The target is a putative Se/S carrier protein-like domain-containing protein from Bacillota: MTYFSTFFTHSGAIKFSKLCIDKGIPSDSGPVPRKLSSNCGIGVKFEYDGPHEDLYTEDMERVYTLENNVYTLIADYD

The starting antibody Fv has a heavy chain (HC) and a light chain (LC), each numbered sequentially: VH: QVQLVESGGGVVQPGRSLRLSCAASGFTFDDHYMHWVRQAPGKGLEWVAVMSDSGSYSDYVDSVKGRFTISRDNSKNTLYLQMNRLRAEDTAVYYCARHADVDWLSSSFDSSGGLDVWGQGTTVTVSS VL: DIQMTQSPSSLSASVGDRVTITCRASQGIQLKLGWYQQKPGKAPKRLIYAASRLESGVPSRFSGSGSGTEFTLTISSVQPEDFVTYYCLQSLNFTLTFGGGTKVEIK

Modelled complex:
């Protein structure tokens, strides 16, 4: 499953990126697409075979699934 | 067509201030994180600072914290670097650079991060 | 802080030689490494992103490899215009780190 998450803080996004690296989870981070709402403007796309809650960190703001070029909101922690 | 043009460099005495500008054109400036990078004469490249697309986040290399302030005006497509209490070791060519986009819709995780567009640089010389 | 160790700091080569430049990261950075070329008096130009992907318009004699902590730029047959300086750059996060650079000189 391909997920895309936004974060409340830049440090939170960095912590999540490090978690992905440590667990061998494929991920990319960068500026959030303008069409998505975000407080800090950084997002992480990641590939995980399970529910995103397994990977939750405190600063995770919104989580989307990304399929066929479509973002679908599945969690909103704001 | 994508272009960054720096200005505001000059020769100043230690302890003085300068403000650099970077004019952006040919892309949607307020969608991009922006950076300053410097290069002292005969030396390598050194990352200086980052500014988020909205202006809400910034960070700096330790040697300039508390002296330099990065800022942006998205209505003018311009990035700034305010340099206070300049020292001889701040002598360098200063480059403005654009943070590369991530292809969020790609099925691969080969992030394009890094600096894909650079200006020509503006020279700052700090000497007595 | 992520340190980037680039080697060698300089090397000499003849036209047609194979040139190899390496960068080592102090921690894993996945594929978040780029290679940059800088000609004297000019701004740097990105050659390679994501460790191995060539920027548009970059000659195929340039290639990149590696992941995690160890990365290599290879020029398969050095041309006269390639005798310039090269830098790696880690971009794992938004606080970037350049390698120290490699000057490629004509023998």
């Amino acid at each position: 499953m391909t997920y895309f998450s936004t974060f409340f803080t830049h440090s939170g996004a960095i912590k999540f990126s490090k978690l992905c690296i440590d667990k061998g989870i494929p991920s990319d981070s960068g500026p959030v697409p303008r069409k998505l709402s975000s407080n800090c403007g950084i997002g992480v796309k990641f590939e995980y075979d399970g529910p995103h809650e397994d990977l939750y960190t405190e600063d995770m703001e919104r989580v989307y699934t990304l399929e066929n070029n479509v973002y679908t909101l599945i969690a909103d922690y704001d | 067509q994508v272009q960054l043009v720096e200005s505001g460099g000059g020769v100043v005495q230690p302890g003085r201030s300068l403000r650099l500008s970077c004019a952006a054109s040919g892309f949607t400036f307020d969608d991009h994180y922006m950076h300053w990078v410097r290069q002292a004469p005969g030396k390598g490249l050194e990352w200086v600072a980052v500014m988020s697309d909205s202006g809400s986040y910034s960070d700096y290399v330790d040697s300039v914290k508390g002296r330099f302030t990065i800022s942006r005006d998205n209505s003018k497509n311009t990035l700034y670097l305010q340099m206070n209490r300049l020292r001889a070791e701040d002598t360098a060519v200063y480059y403005c650079a654009r943070h590369a986009d991530v292809d969020w819709l790609s099925s691969s995780f080969d992030s394009s991060g890094g600096l894909d567009v650079w200006g020509q640089g503006t020279t700052v010389t700090v000497s007595s | 802080d992520i340190q980037m160790t680039q080697s060698p700091s300089s090397l000499s080569a003849s036209v047609g030689d194979r040139v190899t430049i390496t960068c080592r990261a102090s921690q894993g950075i996945q594929l978040k490494l780029g290679w940059y070329q800088q000609k004297p008096g000019k701004a740097p130009k990105r050659l390679i992103y994501a460790a191995s992907r060539l920027e548009s318009g970059v000659p195929s004699r340039f290639s990149g490899s590696g992941s995690g902590t160890e990365f290599t730029l290879t020029i398969s047959s050095v041309q006269p215009e390639d005798f310039v300086t090269y830098y790696c750059l880690q971009s794992l996060n938004f606080t970037l780190t350049f390698g120290g650079g490699t000057k490629v000189e004509i023998k």

Every structure and binding effect described here is a computational prediction, not a measurement.

## Mutant 1: HC 56, 105 and 109

With HC Ser56 to Gln, Leu105 to Ile and Phe109 to His applied, predicted binding is greatly reduced. In the starting design, HC Ser56 only grazes target Cys40, but Leu105 rests against target Asn69 and Tyr71, and Phe109 covers target Pro26 to Asp28 and Lys45 to Glu47. The mutant has no reliable modelled pose. Disturbing those hydrophobic CDR-H3 residues is a plausible cause, though no swap can be blamed individually. The starting design remains the running best.

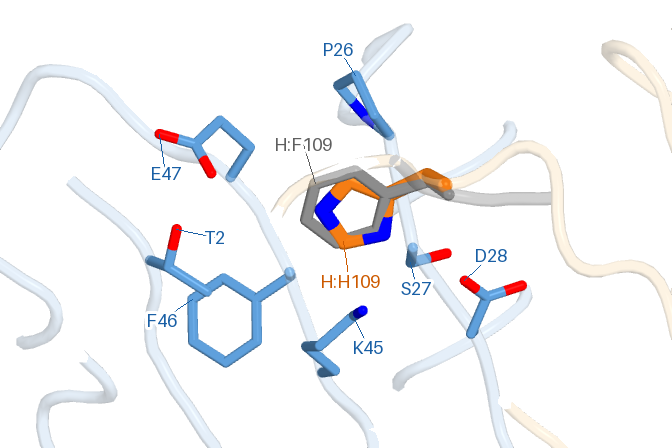
HC Phe109 to His beside target Thr2, Pro26 to Asp28 and Lys45 to Glu47, with the old side chain gray, the new one orange and target residues blue. Dashes in these pictures mark polar contacts in a single prediction; some don't hold up in repeat predictions, and the text doesn't count them.

## Mutant 2: LC 94

Under LC Phe94 to Ser, predicted affinity goes up. The CDR-L3 phenylalanine lies against target Gly30, Pro31 and Ile42, whereas serine only brushes target His10, Gly41 and Ile42. Elsewhere, HC His99, Trp104 and Leu105 gain packing against target Pro31, Tyr71 and Val70, respectively. The salt bridge from HC Asp31 to target Arg34 disappears, as do hydrogen bonds from HC Asp103 to target Lys45 and LC Lys32 to target Ser27.

Removing a bulky ring may let CDR-H3 settle more closely, so a residue that makes contacts is not necessarily helping. This mutant becomes the running best.

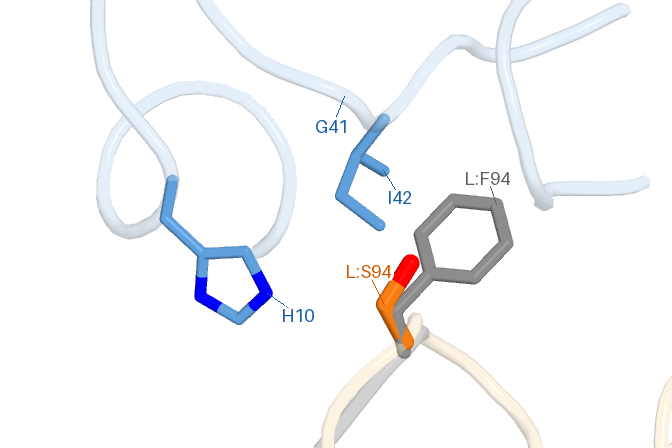
LC Phe94 to Ser near target His10, Gly41 and Ile42, with the earlier binder superimposed on the mutant's pose.

## Mutant 3: LC 93

LC Asn93 to Phe is predicted to be a neutral change. Asparagine skims target His10, Ile14, Ser29 and Ile42. Phenylalanine packs against all of these and target Ala13, while HC Tyr57 gains contact with target Cys40. The contacts do not explain why this extra packing brings no benefit, and the swap is not kept.

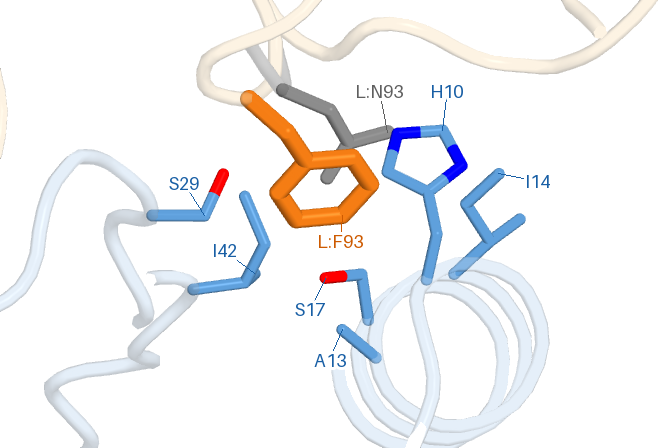
LC Asn93 to Phe among target His10, Ala13, Ile14, Ser17, Ser29 and Ile42.

## Mutant 4: HC 108, 109 and 111

In the variant with HC Ser108 to His, Phe109 to Ile and Ser111 to Arg, predicted recognition of the target is far poorer than in the running best. Before the swaps, the HC Ser108 backbone hydrogen-bonds to target Lys45, Phe109 spreads across the target's strands, and Ser111 bonds to target Asp28 through backbone and side chain. No trustworthy pose emerges afterward. Crowding at the serine positions or loss of the ring could be responsible, and the swaps are dropped.

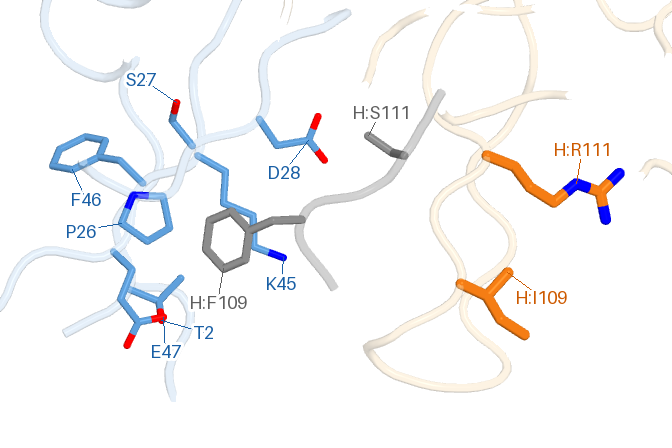
HC Phe109 to Ile and Ser111 to Arg, superimposed on the earlier design's pose, with target Thr2, Pro26 to Asp28 and Lys45 to Glu47.

## Mutant 5: LC 30

What LC Gln30 to Ser does, basically, is leave predicted binding as it was. The CDR-L1 glutamine leans on target Ile21 and hydrogen-bonds to target Ser27, while serine makes no lasting contact. A new hydrogen bond from the HC Asp30 backbone to target Arg34 may offset the loss. The running best is unchanged.

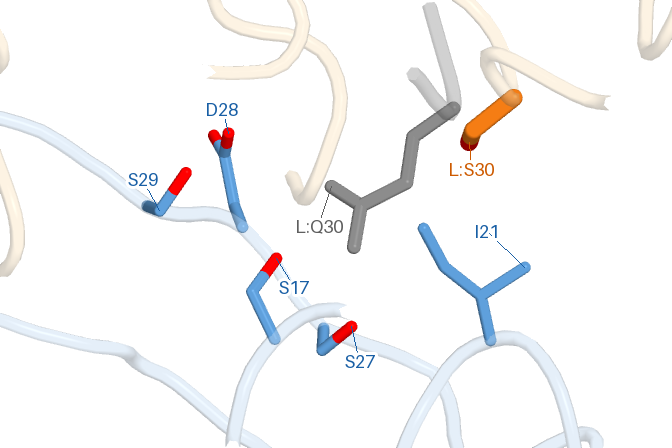
LC Gln30 to Ser with target Ser17, Ile21, Ser27, Asp28 and Ser29.

## Mutant 6: HC 30

With HC Asp30 to Glu applied, binding is expected to be maintained. Either acid at this CDR-H1 position forms a salt bridge with target Arg34, whose long, flexible side chain can presumably accommodate the extra methylene group. The running best keeps aspartate.

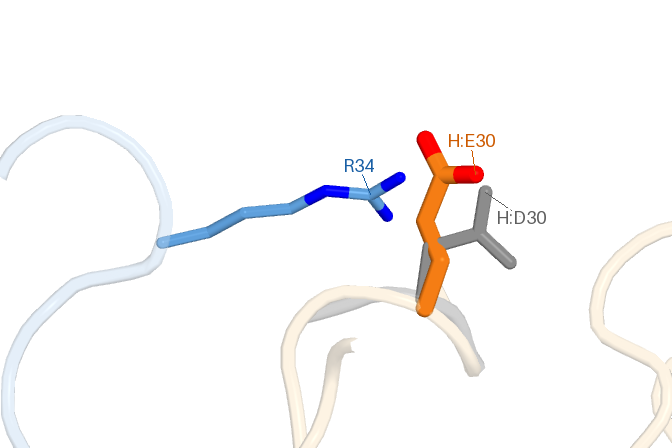
HC Asp30 to Glu beside target Arg34.

## Mutant 7: LC 93

Under LC Asn93 to Leu, computed affinity holds steady. Leucine replaces the glancing contacts of asparagine with packing against Ile14 on the target's helix. Together with the phenylalanine result, this suggests that hydrophobic contact alone earns little here. The swap is not carried forward.

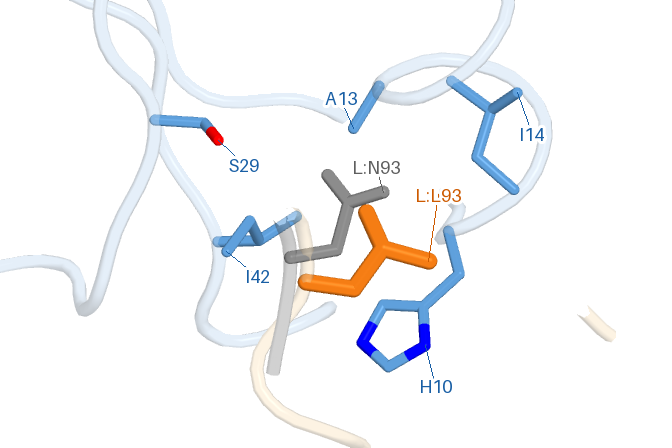
LC Asn93 to Leu with target His10, Ala13, Ile14, Ser29 and Ile42.

## Mutant 8: HC 30, 54 and 111

HC Asp30 to Gly, Ser54 to Gly and Ser111 to Asp together give what is predicted to be a far worse binder. In the running best, HC Asp30 pairs with target Arg34, Ser54 grazes that arginine, and Ser111 bonds to target Asp28. The mutant cannot be placed with confidence. An aspartate at HC 111 could repel target Asp28, while the glycines remove a charge partner and may loosen their loops. These effects cannot be separated, and none of the swaps is kept.

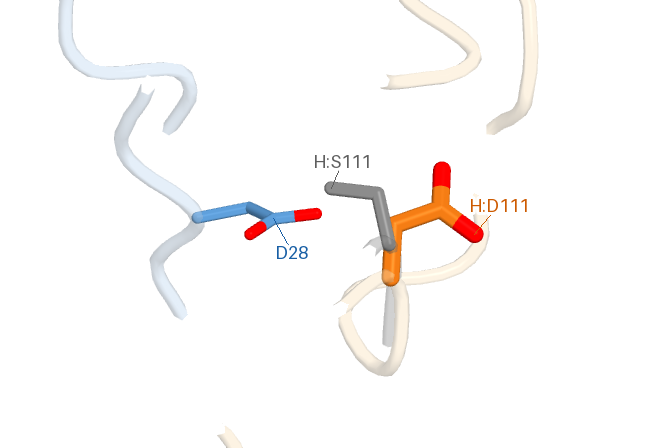
HC Ser111 to Asp beside target Asp28.

## Mutant 9: HC 33 and 109, LC 93

In the variant with HC Tyr33 to Lys, HC Phe109 to Tyr and LC Asn93 to Asp, modelled recognition is much poorer than in the running best. HC Tyr33 normally lies against target Pro31 and Gly41 and hydrogen-bonds to the backbone of target Val32 and Gly41. A flexible lysine is unlikely to reproduce that fit, and an added hydroxyl may not suit the patch under HC Phe109. LC Asn93 has only light contacts to lose. Without a dependable pose the cause stays uncertain, and the mutant is set aside.

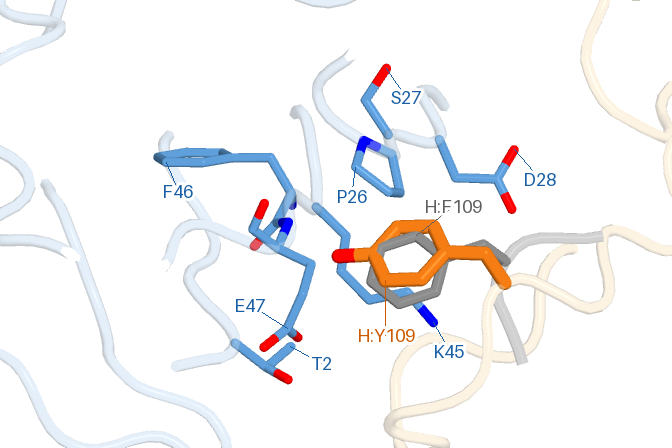
HC Phe109 to Tyr with target Thr2, Pro26 to Asp28 and Lys45 to Glu47.

## Mutant 10: HC 33, 53 and 105

The combined effect of HC Tyr33 to Phe, Asp53 to Ser and Leu105 to Glu is to reduce predicted binding. HC Phe33 packs against target Pro31, Gly41 and Ile42 but has no hydroxyl for bonding to the target backbone. HC Ser53 gives up aspartate's packing and hydrogen bond with target Arg34. HC Glu105 touches and hydrogen-bonds to target Asn69, whereas leucine also reaches target Leu66, Val70 and Tyr71.

In addition, HC Trp104 loses target Tyr71, and LC Gln30 loses its bond to target Ser27. Any of these losses could contribute, and the running best stands.

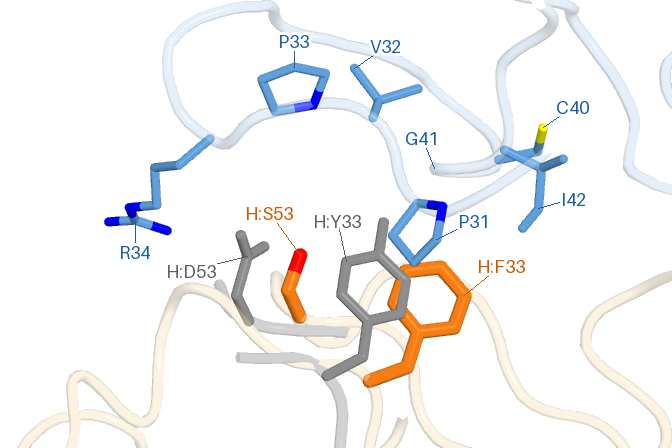
HC Tyr33 to Phe and Asp53 to Ser with target Pro31 to Arg34 and Cys40 to Ile42.

## Mutant 11: LC 32

With LC Lys32 to Arg applied, predicted binding is sharply reduced. This CDR-L1 lysine forms a salt bridge with target Asp28 and lies against target Ser29, bonding to its backbone. Arginine keeps the positive charge, yet the mutant has no convincing pose. Its broad guanidinium group probably fits poorly where lysine's compact tip sits, a reminder that conserving charge does not conserve geometry. Lysine stays.

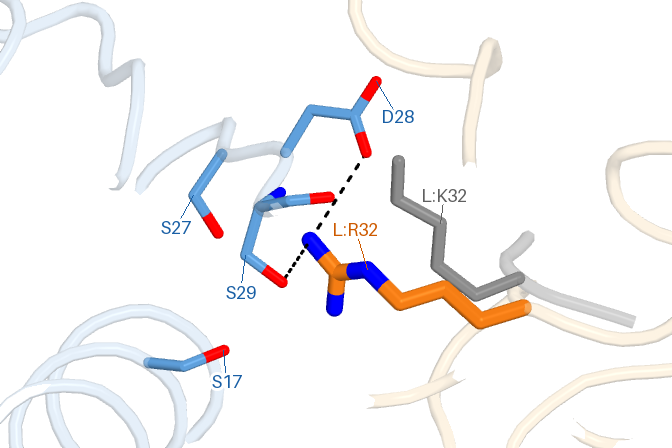
LC Lys32 to Arg with target Ser17, Ser27, Asp28 and Ser29.

## Mutant 12: HC 33 and 111, LC 93

Under HC Tyr33 to Ile, HC Ser111 to Ala and LC Asn93 to Arg, computed affinity falls steeply. Isoleucine lacks the ring and hydroxyl that engage the target around Pro31 and Gly41, and alanine cannot make serine's side-chain bond to target Asp28. Arginine adds bulk and charge near target His10 and Ile14. The modelled complex is too uncertain to distinguish these explanations, and the swaps are discarded.

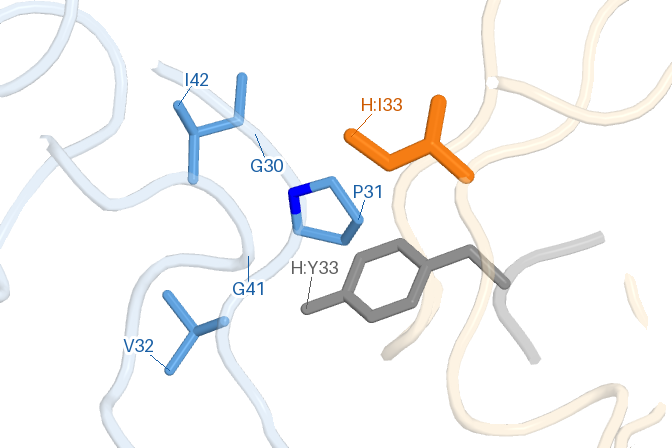
HC Tyr33 to Ile with target Gly30, Pro31, Val32, Gly41 and Ile42.

## Mutant 13: HC 105

HC Leu105 to Gly is predicted to make a worse binder. Leucine covers target Leu66, Asn69, Val70 and Tyr71, while glycine scarcely reaches Asn69. Neighbouring HC Trp104 also loses target Tyr71, and a restored salt bridge between HC Asp31 and target Arg34 does not make up the difference. Because this swap comes alone, it is more direct evidence that leucine's packing matters. The running best retains it.

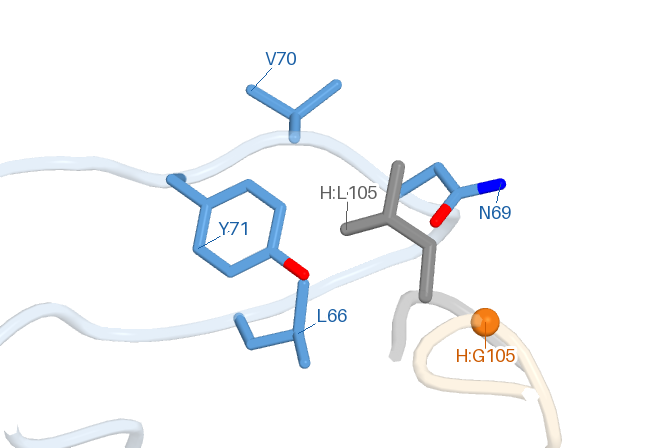
HC Leu105 to Gly with target Leu66, Asn69, Val70 and Tyr71.

## Mutant 14: HC 107

In the HC Ser107 to Ala variant, predicted recognition is about equal to that of the running best. Both residues make only marginal contact with target Lys45, so this hydroxyl appears dispensable despite its place in CDR-H3. The swap is not adopted.

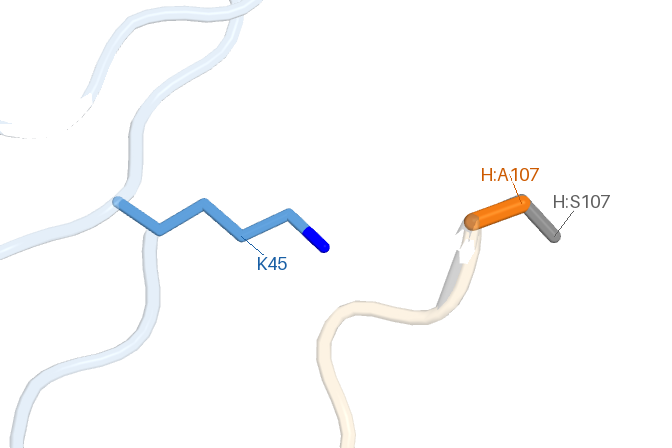
HC Ser107 to Ala beside target Lys45.

## Mutant 15: LC 92

What LC Leu92 to His does is weaken predicted binding. The leucine's backbone hydrogen-bonds to target Ser29, whereas histidine only brushes target Ile21 and Ser29. LC Gln30 gains a bond to the backbone of target Ser27, apparently too little to compensate. The ring may nudge CDR-L3 out of position, which is how a side-chain swap can cost a backbone bond. The running best is unchanged.

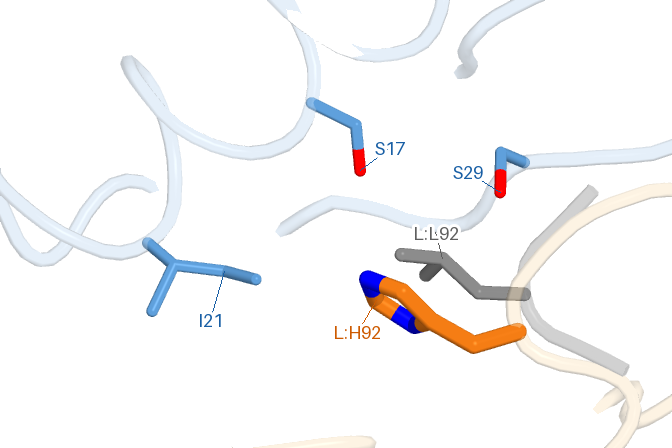
LC Leu92 to His with target Ser17, Ile21 and Ser29.

## Mutant 16: LC 30

With LC Gln30 to Asn applied, predicted binding is enhanced. Asparagine preserves the packing against target Ile21 and the hydrogen bond to target Ser27, and adds a bond to that serine's backbone. The HC Asp30 backbone also bonds to target Arg34, as it does with serine at LC 30. Asparagine probably does better than serine because it gains that distant bond while keeping its local contacts. This mutant, which also carries LC Ser94, becomes the running best.

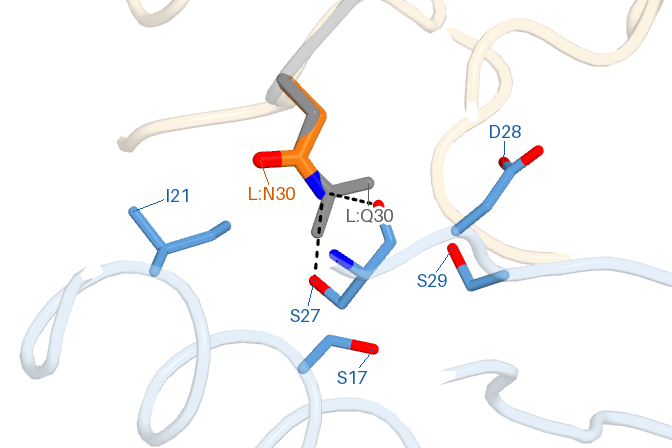
LC Gln30 to Asn with target Ser17, Ile21, Ser27, Asp28 and Ser29.

## Mutant 17: LC 92, 93 and 95

Under LC Leu92 to Ala, Asn93 to Asp and Thr95 to Asn, modelled affinity goes up. LC Ala92 preserves the backbone bond to target Ser29. LC Asp93 keeps the packing that asparagine now makes against target Ile14, and both touches and hydrogen-bonds to target His10. LC Asn95 also meets that histidine, where threonine has no stable contact. Meanwhile, HC Tyr33 picks up a bond to the target Val32 backbone, HC Tyr57 leaves target His10, and LC Ser94 loses packing against target Ile42.

Polar engagement of target His10 is a reasonable explanation, but the credit belongs to the swaps as a group. All three enter the running best.

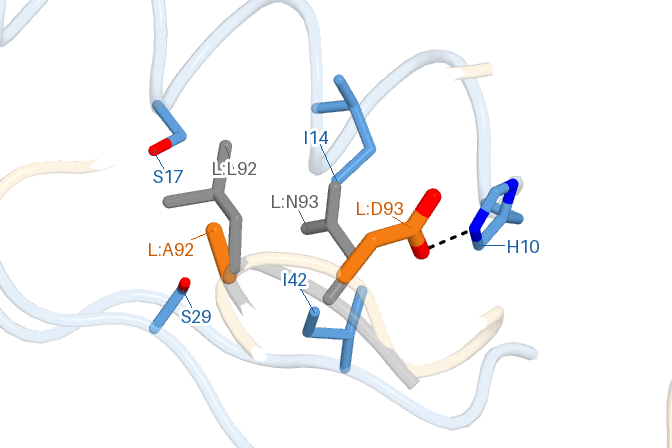
LC Asn93 to Asp and Leu92 to Ala with target His10, Ile14, Ser17, Ser29 and Ile42.

## Mutant 18: HC 110

HC Asp110 to Thr is expected to give a worse binder. Either residue only grazes target Asp28, which loses packing from HC Phe109 and gains it from LC Lys32. These shifts do not clearly explain the decline, though aspartate may help shape CDR-H3. The swap is dropped.

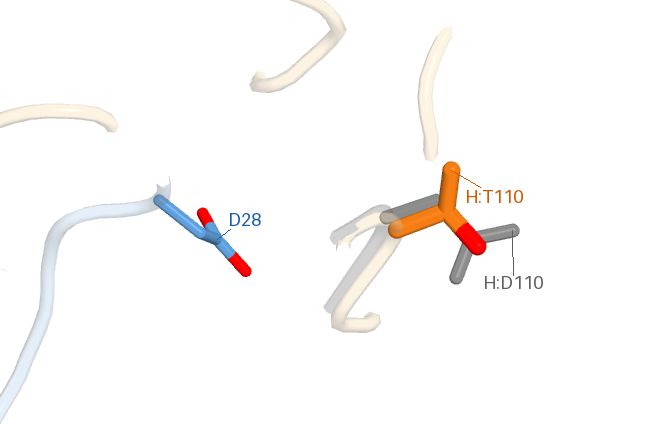
HC Asp110 to Thr beside target Asp28.

## The resulting design and what the target favors

The best design overall is mutant 17, which is predicted to bind far better than the start. Its HC is unchanged, and its LC carries Gln30 to Asn, Leu92 to Ala, Asn93 to Asp, Phe94 to Ser and Thr95 to Asn.

Its sequence is: VH: QVQLVESGGGVVQPGRSLRLSCAASGFTFDDHYMHWVRQAPGKGLEWVAVMSDSGSYSDYVDSVKGRFTISRDNSKNTLYLQMNRLRAEDTAVYYCARHADVDWLSSSFDSSGGLDVWGQGTTVTVSS VL: DIQMTQSPSSLSASVGDRVTITCRASQGINLKLGWYQQKPGKAPKRLIYAASRLESGVPSRFSGSGSGTEFTLTISSVQPEDFVTYYCLQSADSNLTFGGGTKVEIK

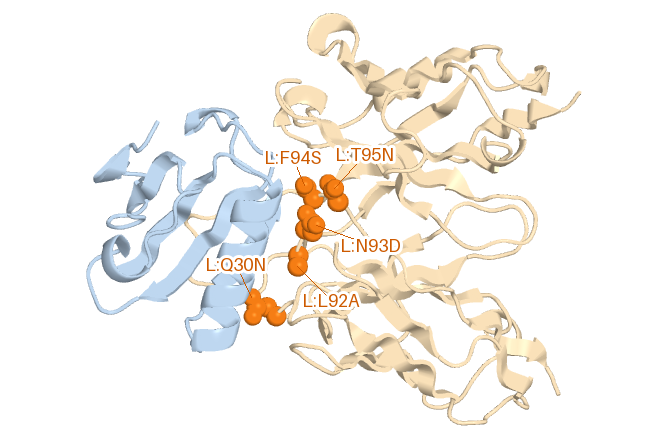
The whole final complex, with the target pale blue, the binder pale orange and side chains that differ from the start as orange spheres.

The predictions favor an aromatic and hydrophobic core supplied by the HC. Trp104, which is never swapped, packs across the target's strands and hydrogen-bonds to target Pro31 and Lys45. HC Leu105 covers the patch around target Tyr71, HC Phe109 lies over the strands near target Asp28 and Phe46, and HC Tyr33 offers both a ring for target Pro31 and a hydroxyl for the nearby backbone. Support for keeping Phe109 and Tyr33 comes only from their contacts and from combined swaps.

Around that core, they favor closely fitted polar groups. Target Asp28 is met by LC Lys32 and HC Ser111, target Ser27 by the short amide of LC Asn30, and target Lys45 by the backbones of HC Ser106 and Ser108. In CDR-L3, the preferred arrangement is a small serine at LC 94, a residue at LC 92 that preserves the backbone bond to target Ser29, and Asp93 with Asn95 facing target His10.

The predictions argue against arginine at LC 32, histidine at LC 92, phenylalanine at LC 94, glycine at HC 105 and threonine at HC 110, and against the tested combinations that alter HC 33, 109 or 111. Hydrophobic residues at LC 93, glutamate at HC 30 and alanine at HC 107 are tolerated but bring no predicted gain.